Designing an antibody Fv against an IrrE N-terminal-like domain

A glutamate projects from one of the target's helices into a cluster of hydroxyl groups on the starting antibody. Around it lie more acidic side chains, and nearby loops present methionine, valine, asparagine and proline. The target is an IrrE N-terminal-like domain-containing protein from a marine sediment metagenome, and the sequence may cover only one domain.

Target sequence: MKIKVPPTIKVLSHTYNVRFDTKDLVANGAMGLTRHLHQEIILDGVNVPPSELNQTFLHELLHIVERHFCLKLGDDDIDRISEGMAVVLFDNLGIELDWSGIKEE

Starting Fv: VH: EVQLVESGGGLVQPGGSLRLSCAASGFTVRKNYMSWVRQAPGKGLEWVSLIKKSGSTYYADSVKGRFIISRDNSKNTLYLQMNSLRAEDTAVYYCARNIGFLYFGVWGQGTTVTVSS VL: DIQLTQSPSFLSASVGDRVTITCRASQGINKVLAWYQQKPGKAPKLLIYGASTLQSGVPSRFSGSGSGTEFKLTISSLQPEDFATYYCQQSYNPPSVTFGQGTRLEIK

Predicted structure:
């Protein structure tokens, strides 16, 4: 099942823009970043293989869910949940993410 | 200052076991992807193992089933348990902190493992 | 498994020369490629990752290019401290993580 990643993700009343930006992520030592004040999800579409890109996207989505549903997961649980959900969604349910609609920068 | 210091290398007979340690300073091991990379005498580099932030582990086919990567977060230390050692495991073993995913941004100075009768 | 082949395996050049080392992958790896420098008796040092992104603290005379199956490391003006062995490395499809065989660079 192929799913095109939308350039925006809406959670409750909040809309987050999805974009690639390798330079900002390298400066922060990360493969992905969620900026709540700017409402951005920033990913590395260049240096990261597709399986890690997909998992990192889930990781950033969990930060958004955590914030807006007032959860207290923490980075350790977000890391484990994002990897576990990637196994379920991408390896077992056969979901394929199409990143062709996501802009660099 | 970010630093990695390996220890625990030495001479071991074929079939033996050895545990390598990598003490990290200037950063938190738990919050990083960490790897072991080795280099046989006069040869090139070979990736050995990865532990992700989640705790999931990955191994090169040449060591799968014999080597175990682990970490002790309270000691900020990475380990490589090497079992059923073979002559071809003879190498300098480097601990590395990954950047981006499986790029090796920070390296220790290595510890030498020699497997010989 | 994805194999990396470097050319040349050995290179002798003079200070100030422009030097280019090529890495070829046995299949497409997009830009998931790094370059390392290793001096005798020392650990490798990351120079470039993502084919063209310069690691912090690496002199600007080093540059990388390429995508897919062919990649190049260029030193624009060779310095005496650049005497080393250079390795390319890919991690496009883990657990397939491989290094090139190396290119030994000697200064005339």
């Amino acid at each position: 099942m192929k799913i095109k990643v939308p350039p925006t993700i809406k959670v409750l009343s909040h809309t987050y823009n999805v974009r690639f930006d390798t330079k900002d992520l390298v400066a922060n030592g990360a493969m992905g970043l969620t900026r709540h004040l700017h409402q951005e999800i920033i990913l590395d579409g260049v240096n990261v293989p597709p399986s890690e890109l997909n998992q990192t996207f889930l990781h950033e989505l969990l930060h958004i869910v955590e914030r807006h549903f007032c959860l207290k997961l923490g980075d350790d649980d977000i890391d484990r949940i994002s990897e576990g959900m990637a196994v379920v969604l991408f390896d077992n349910l056969g979901i394929e993410l199409d990143w062709s609609g996501i802009k660099e920068e | 200052e970010v630093q990695l210091v390996e220890s625990g290398g030495g001479l071991v007979q074929p079939g033996g076991s050895l545990r390598l340690s990598c003490a990290a300073s200037g950063f938190t091991v738990r919050k990083n992807y960490m790897s072991w990379v080795r280099q046989a005498p006069g040869k090139g580099l070979e990736w050995v193992s990865l532990i992700k932030k989640s705790g999931s582990t990955y191994y090169a086919d040449s060591v799968k089933g014999r080597f175990i990567i682990s970490r002790d977060n309270s000691k900020n230390t990475l380990y490589l348990q090497m079992n059923s050692l073979r002559a071809e495991d003879t190498a300098v073993y480097y601990c590395a902190r990954n950047i981006g995913f499986l790029y090796f941004g920070v390296w220790g100075q290595g510890t030498t493992v020699t497997v010989s009768s | 498994d994805i194999q990396l082949t470097q050319s040349p395996s050995f290179l002798s050049a003079s200070v100030g020369d422009r030097v280019t080392i090529t890495c070829r992958a046995s299949q497409g790896i997009n830009k998931v490629l790094a370059w390392y420098q290793q001096k005798p008796g020392k650990a490798p040092k990351l120079l470039i990752y993502g084919a063209s992104t310069l690691q912090s603290g690496v002199p600007s005379r080093f540059s990388g290019s390429g995508s897919g199956t062919e990649f190049k490391l260029t030193i624009s003006s060779l310095q005496p401290e650049d005497f080393a062995t250079y390795y390319c490395q890919q991690s496009y499809n883990p657990p397939s993580v491989t290094f090139g065989q190396g290119t030994r660079l000697e200064i005339k």

Every structure here is a model, and every verdict on binding is a prediction drawn from the modeled interface, not a measurement. HC and LC mark the antibody's heavy and light chains, each numbered sequentially as shown. Each mutant is made from the best design so far, the incumbent, and compared with it.

At the start, that glutamate, target E83, accepts hydrogen bonds from HC S54, S56 and Y58 in CDR-H2. HC R30 and K52 form salt bridges with other acidic residues, while HC F101 and Y103 in CDR-H3 lie against the loop bearing target N47 and P49.

1. What does HC K53→R + LC G50→K do to the starting design? The mutant ranks lower. In the incumbent, HC K53 in CDR-H2 rests against target D79, and LC G50 in CDR-L2 grazes target V46 and N47. A long, charged lysine may fit poorly where glycine sits, but the mutant has no reliable pose and neither change is isolated.

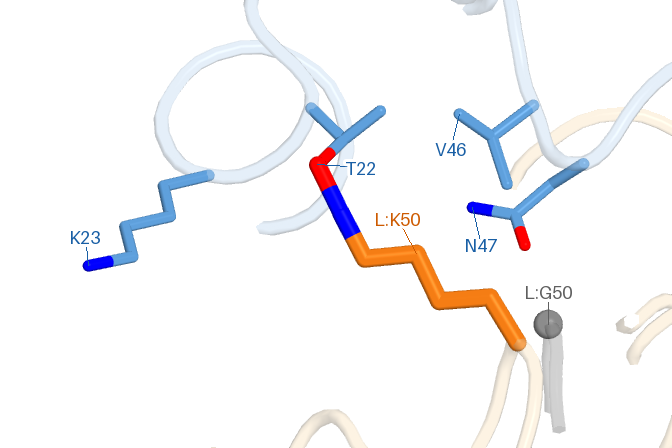
LC G50→K, with the old residue in gray, the new side chain in orange, and target T22, K23, V46 and N47 in blue. These views use one predicted model apiece and draw its polar contacts as dashes; the text follows the consensus of the predictions, so the two can differ.

2. How does LC G50→Y + LC Y92→V fare? It is predicted to bind worse. One change adds a ring beside target V46 and N47, and the other removes a CDR-L3 ring that lightly touches target P49 and P50. Crowding at LC 50 is plausible, though the mutant's placement is too uncertain to confirm it.

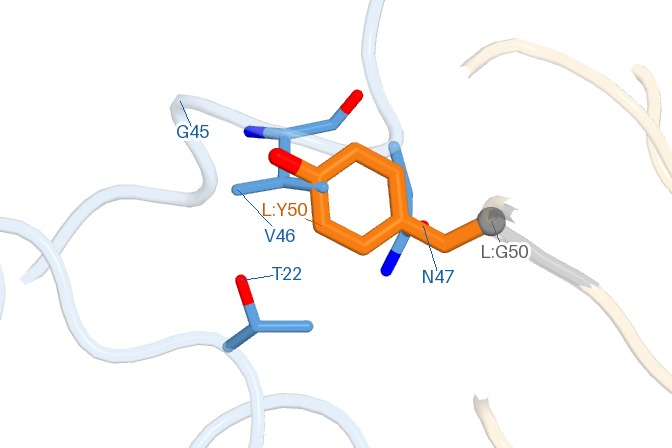
LC G50→Y laid onto the incumbent's pose, near target G45, V46 and N47.

3. What follows from HC R30→S + HC K52→R? The calculation disfavors the pair. HC R30 in CDR-H1 forms salt bridges with target D76 and D79, while HC K52 pairs with target E52 and hydrogen-bonds to target Q55. The new contacts are uncertain, but serine cannot supply a positive charge, and arginine's broader tip may not fit where lysine's does.

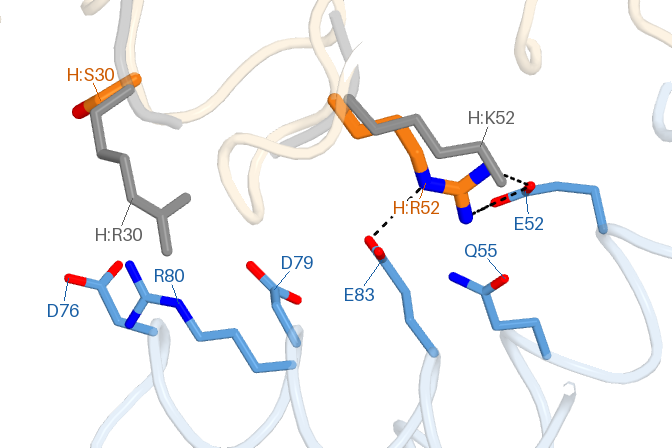
HC R30→S + HC K52→R among target E52, Q55, D76 and D79.

4. Where does HC G100→P + HC Y103→F rank? It ranks far lower. HC G100 just reaches target M31 and V48, and HC Y103 lies against target N47, hydrogen-bonding to its backbone. Phenylalanine lacks the hydroxyl for that bond, and proline restricts the CDR-H3 backbone. Either could matter, but no trustworthy pose emerges.

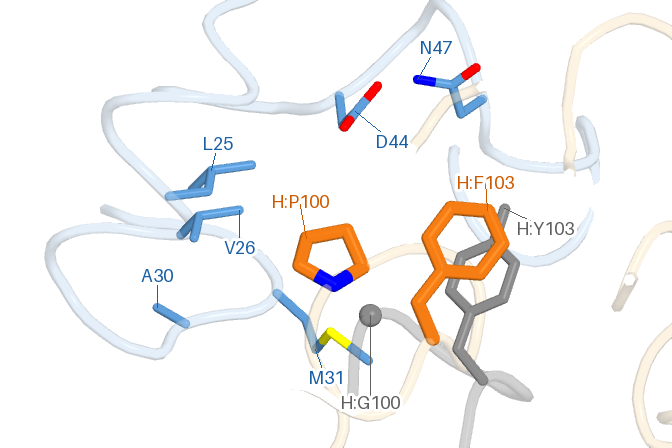
HC G100→P + HC Y103→F near target V26, M31, D44 and N47.

5. What is the effect of HC F101→Y + LC Y92→V? Together they are predicted to diminish binding. HC F101, which sits against target P49 and E52, gains a hydroxyl, while LC 92 loses its ring near target P49 and P50. With no dependable model of the mutant complex, contacts do not explain the drop.

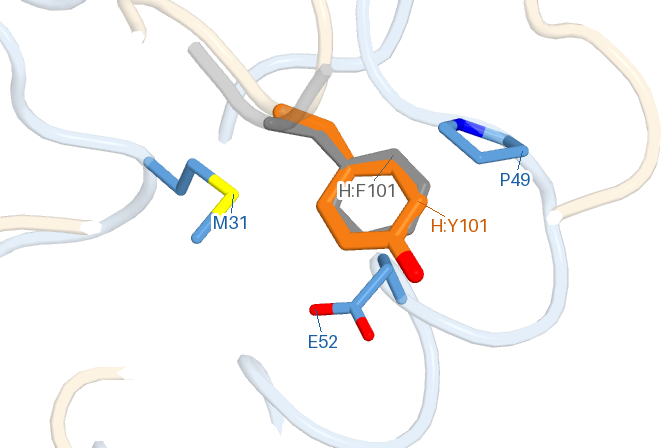
HC F101→Y beside target M31, P49 and E52.

6. How does HC G100→L + LC Y92→M compare? It ranks higher and becomes the incumbent. Glancing contacts turn into packing: HC L100 meets target N47, and LC M92 meets target P50. LC V32 also settles against target P49, although LC Y49 leaves target V26. These nonpolar side chains probably fit the loop surface more closely, but the credit belongs to the pair.

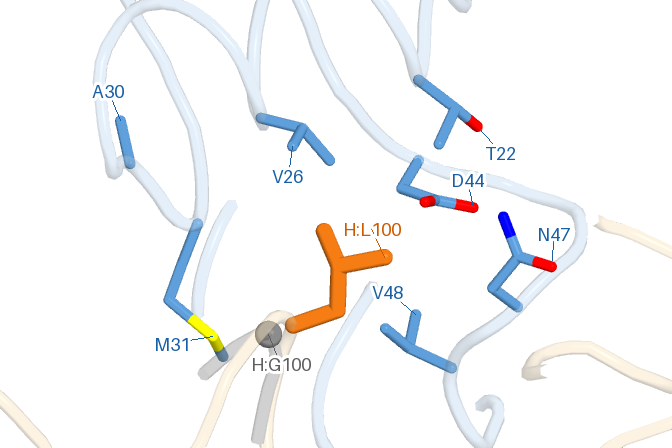
HC G100→L among target V26, M31, N47 and V48.

7. What happens with HC R30→E alone? The mutant is predicted to bind far worse. The arginine lies against target D76 and forms salt bridges with it and target D79. Glutamate reverses the charge facing those aspartates, so repulsion is the likely cause, even though the mutant cannot be placed reliably.

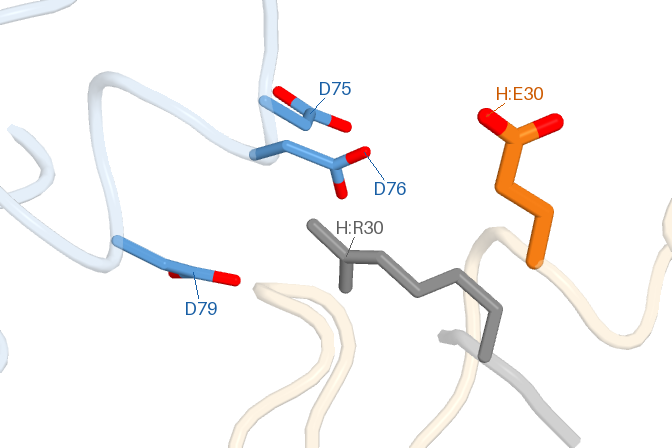
HC R30→E near target D75, D76 and D79.

8. What does the calculation make of HC S54→F + HC S56→A? It strongly disfavors them. Both serines hydrogen-bond to target E83, and HC S54 also nestles against target D79 and R80. The mutant's pose is unresolved, so the cost could come from the missing hydroxyls, from a bulky ring against the helix, or from both.

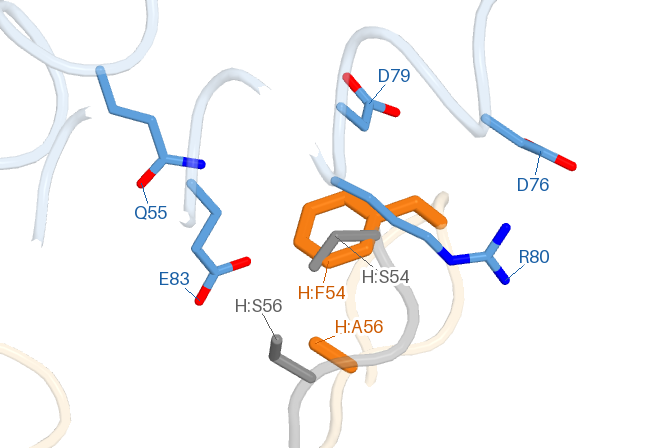
HC S54→F + HC S56→A beside target D79, R80 and E83.

9. Does HC S54→A + HC F101→Y shift the ranking? It ranks about the same, and the incumbent stays. HC A54 loses the hydrogen bond to target E83 but fits against target D79, R80 and E83. HC Y101 keeps the phenylalanine's contacts with target M31, P49 and E52. HC Y33 gains a hydrogen bond to target Q55, while LC V32 and M92 lose their packing on target P49 and P50. Gains and losses may cancel.

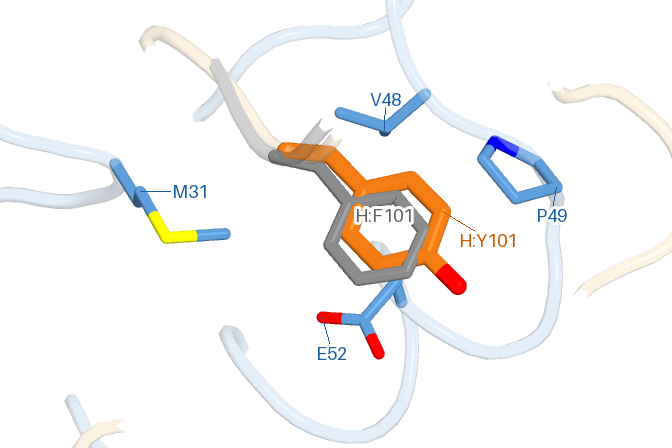
HC F101→Y with target M31, V48, P49 and E52.

10. What comes of HC Y33→I + HC F101→G? The pair is predicted to diminish binding sharply. In the incumbent, HC Y33 in CDR-H1 touches target M31 and hydrogen-bonds to target E52, and HC F101 covers both residues along with target P49. No firm pose is found, but removing both rings plausibly leaves this patch poorly covered.

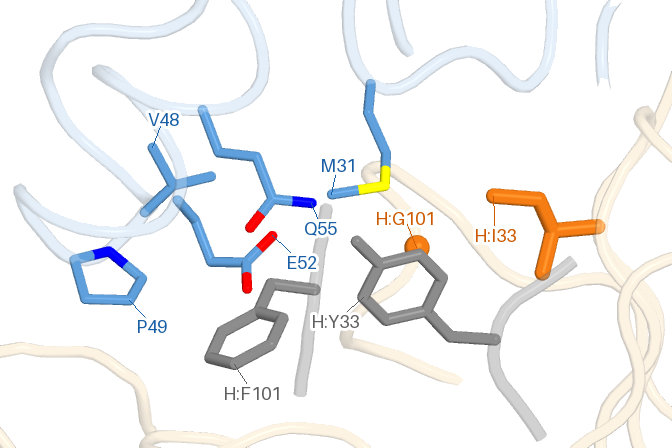
HC Y33→I + HC F101→G near target M31, P49, E52 and Q55.

11. How does HC L100→Y fare on its own? It ranks lower. Leucine rests on target N47, whereas tyrosine reaches target M31, D44, N47 and V48 and hydrogen-bonds to that aspartate. The broader contacts do not explain the result. Strain or the cost of burying polar groups might outweigh them.

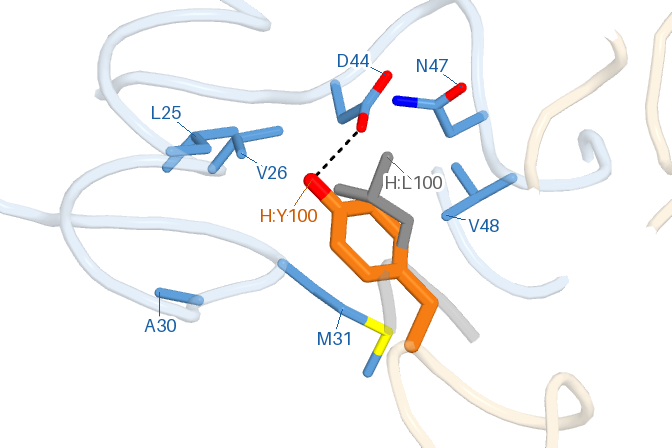
HC L100→Y among target M31, D44, N47 and V48.

12. What does HC K53→R do by itself? It is predicted to boost binding and is carried forward. Lysine only leans on target D79, while arginine forms a salt bridge with it, probably because its charged tip reaches the carboxylate more easily in this design. This also casts suspicion on LC G50→K in mutant 1, although the background differs.

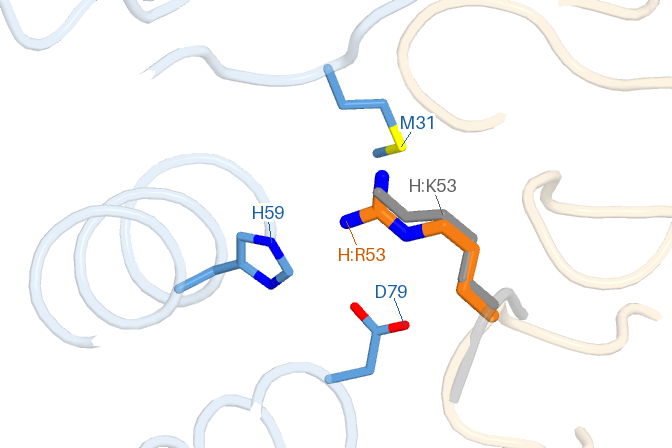
HC K53→R beside target M31, H59 and D79.

13. Where does HC R53→K + HC S54→F land? It ranks far lower than the incumbent. The changes replace the arginine paired with target D79 and a serine that hydrogen-bonds to target E83 and also makes a backbone hydrogen bond with target R80. The new arrangement is uncertain, but the phenylalanine shared with mutant 8 is a likely contributor.

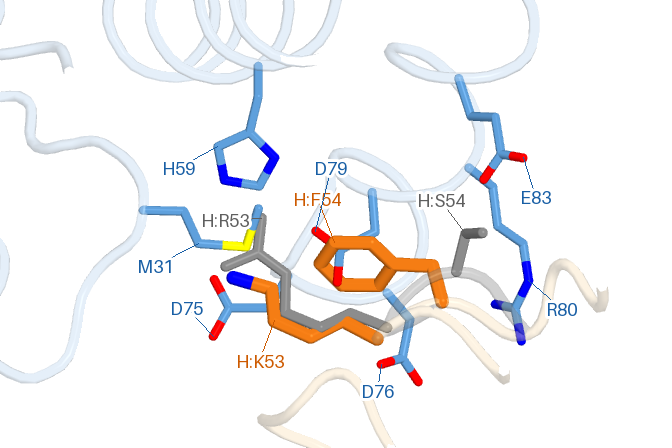
HC R53→K + HC S54→F laid onto the incumbent's pose, near target D79, R80 and E83.

14. What about HC S54→F + LC T53→S? This mutant is strongly disfavored by the calculation. HC F54 touches target D79 and E83 but lacks the serine's hydrogen bonds. HC R30 loses its packing on target D76 and its salt bridge to target D79, and HC Y33 no longer packs against target E52. LC 53, in CDR-L2, only brushes target N47 before and after, which suggests that the ring is disturbing neighboring contacts.

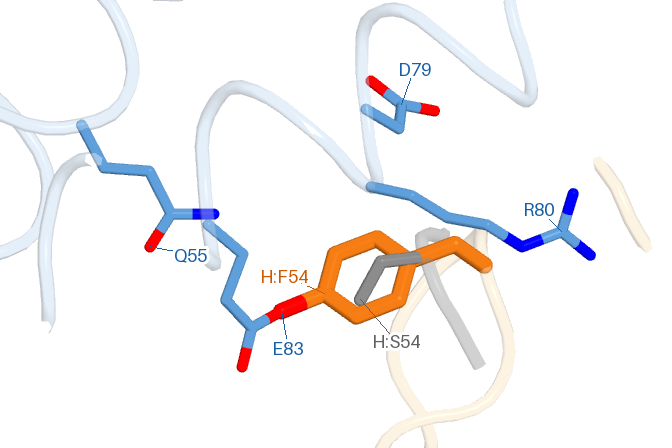
HC S54→F with target Q55, D79, R80 and E83.

15. How does HC L102→A + LC M92→S compare? The calculation favors it, making it the new incumbent. HC 102 has no lasting target contact in either form, and LC S92 trades packing on target P50 for a faint touch on target P49. Elsewhere, HC K52 gains a salt bridge to target E83, HC R53 adds packing on target D79, and the HC Y103 hydrogen bond moves from the backbone of target N47 to its side chain. HC Y58 loses its bond to target E83, and HC F101 leaves target M31. The smaller side chains may act indirectly, letting the loops resettle.

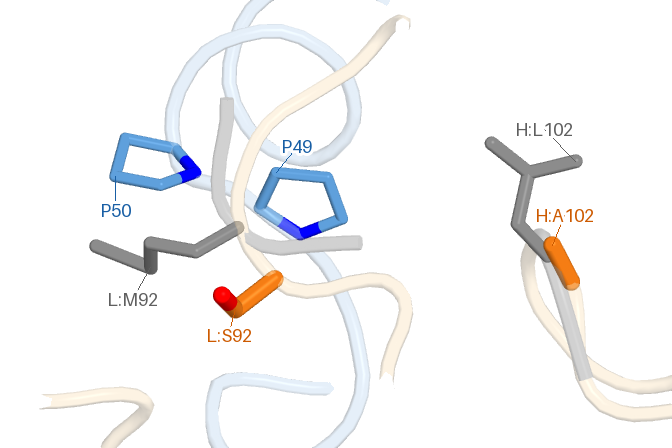
HC L102→A + LC M92→S, shown with target P49 and P50.

16. What is the effect of HC R53→K + LC T53→N? The mutant is predicted to bind better, and both changes are kept. Lysine now retains the packing and the salt bridge with target D79, so arginine seems unnecessary in this setting. LC N53 grazes target K23, where threonine has no consistent contact. HC I99 gains packing on target V26, while HC F101 leaves target V48 and LC G50 loses a backbone hydrogen bond to target N47. These mixed shifts do not clearly explain the gain.

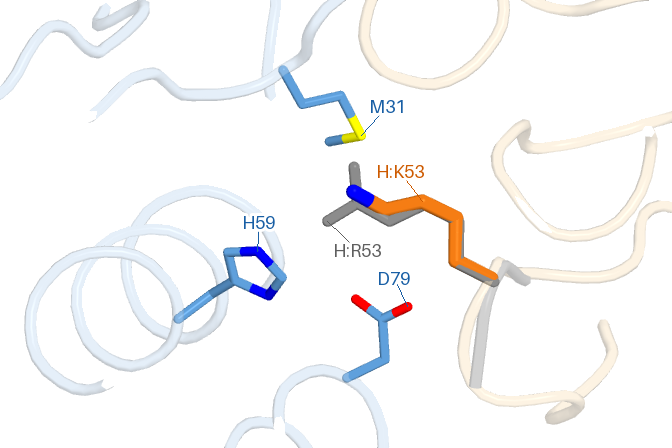
HC R53→K beside target M31, H59 and D79.

17. What follows from HC S54→F + LC N53→S? Binding is predicted to be much worse. HC F54 keeps contact with target D79 but gives up the serine's packing and hydrogen bond at target E83, and LC S53 loses the slight touch on target K23. As in mutant 14, HC R30 and Y33 lose their packing on target D76 and E52, again suggesting too little room for the ring.

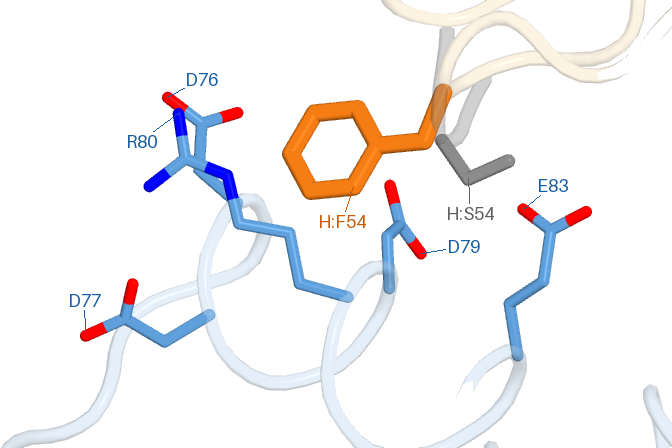
HC S54→F among target D76, D79, R80 and E83.

The best design overall is mutant 16, which ranks far higher than the start and has a confidently predicted interface. It carries HC G100→L + HC L102→A + LC T53→N + LC Y92→S, with HC 53 back at its original lysine.

Final Fv: VH: EVQLVESGGGLVQPGGSLRLSCAASGFTVRKNYMSWVRQAPGKGLEWVSLIKKSGSTYYADSVKGRFIISRDNSKNTLYLQMNSLRAEDTAVYYCARNILFAYFGVWGQGTTVTVSS VL: DIQLTQSPSFLSASVGDRVTITCRASQGINKVLAWYQQKPGKAPKLLIYGASNLQSGVPSRFSGSGSGTEFKLTISSLQPEDFATYYCQQSSNPPSVTFGQGTRLEIK

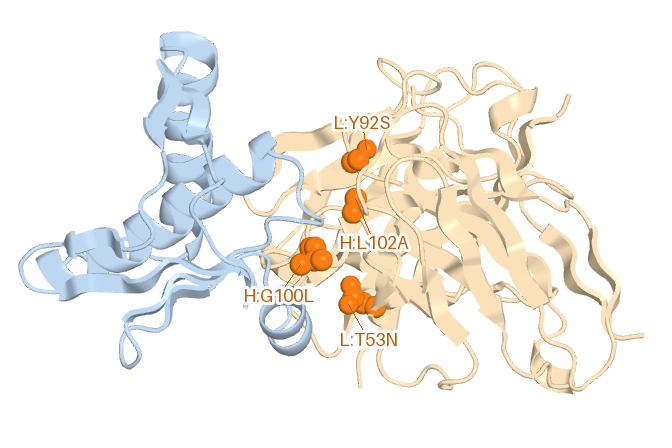
The whole final complex, with the target in pale blue, the antibody in pale orange and the side chains that differ from the start as orange spheres.

Against the target's acidic helices, the predictions favor positive side chains: HC R30 facing target D76 and D79, HC K52 facing target E52 and E83, and lysine or arginine at HC 53, depending on the background, facing target D79. HC S54 and S56 supply hydrogen bonds to target E83. Small size appears to matter more than the hydroxyl at HC 54, since the mutant with alanine holds its rank and every mutant with phenylalanine falls far behind.

Against the target's loops, the predictions favor aromatic and aliphatic packing. HC Y33 and F101 cover target M31 and P49 and the adjoining E52, HC Y103 bonds to target N47, and HC I99 and L100 together cover target N47 and the helical L25 and V26. Leucine is preferred to tyrosine at HC 100, and small residues at HC 102 and LC 92 are favored as a pair.

The predictions argue most clearly against a negative charge at HC 30 and a bulky ring at HC 54. On the weaker evidence of paired changes, they also discourage large residues at LC 50, proline at HC 100 combined with loss of the HC Y103 hydroxyl, and removing the rings at HC 33 and 101 together.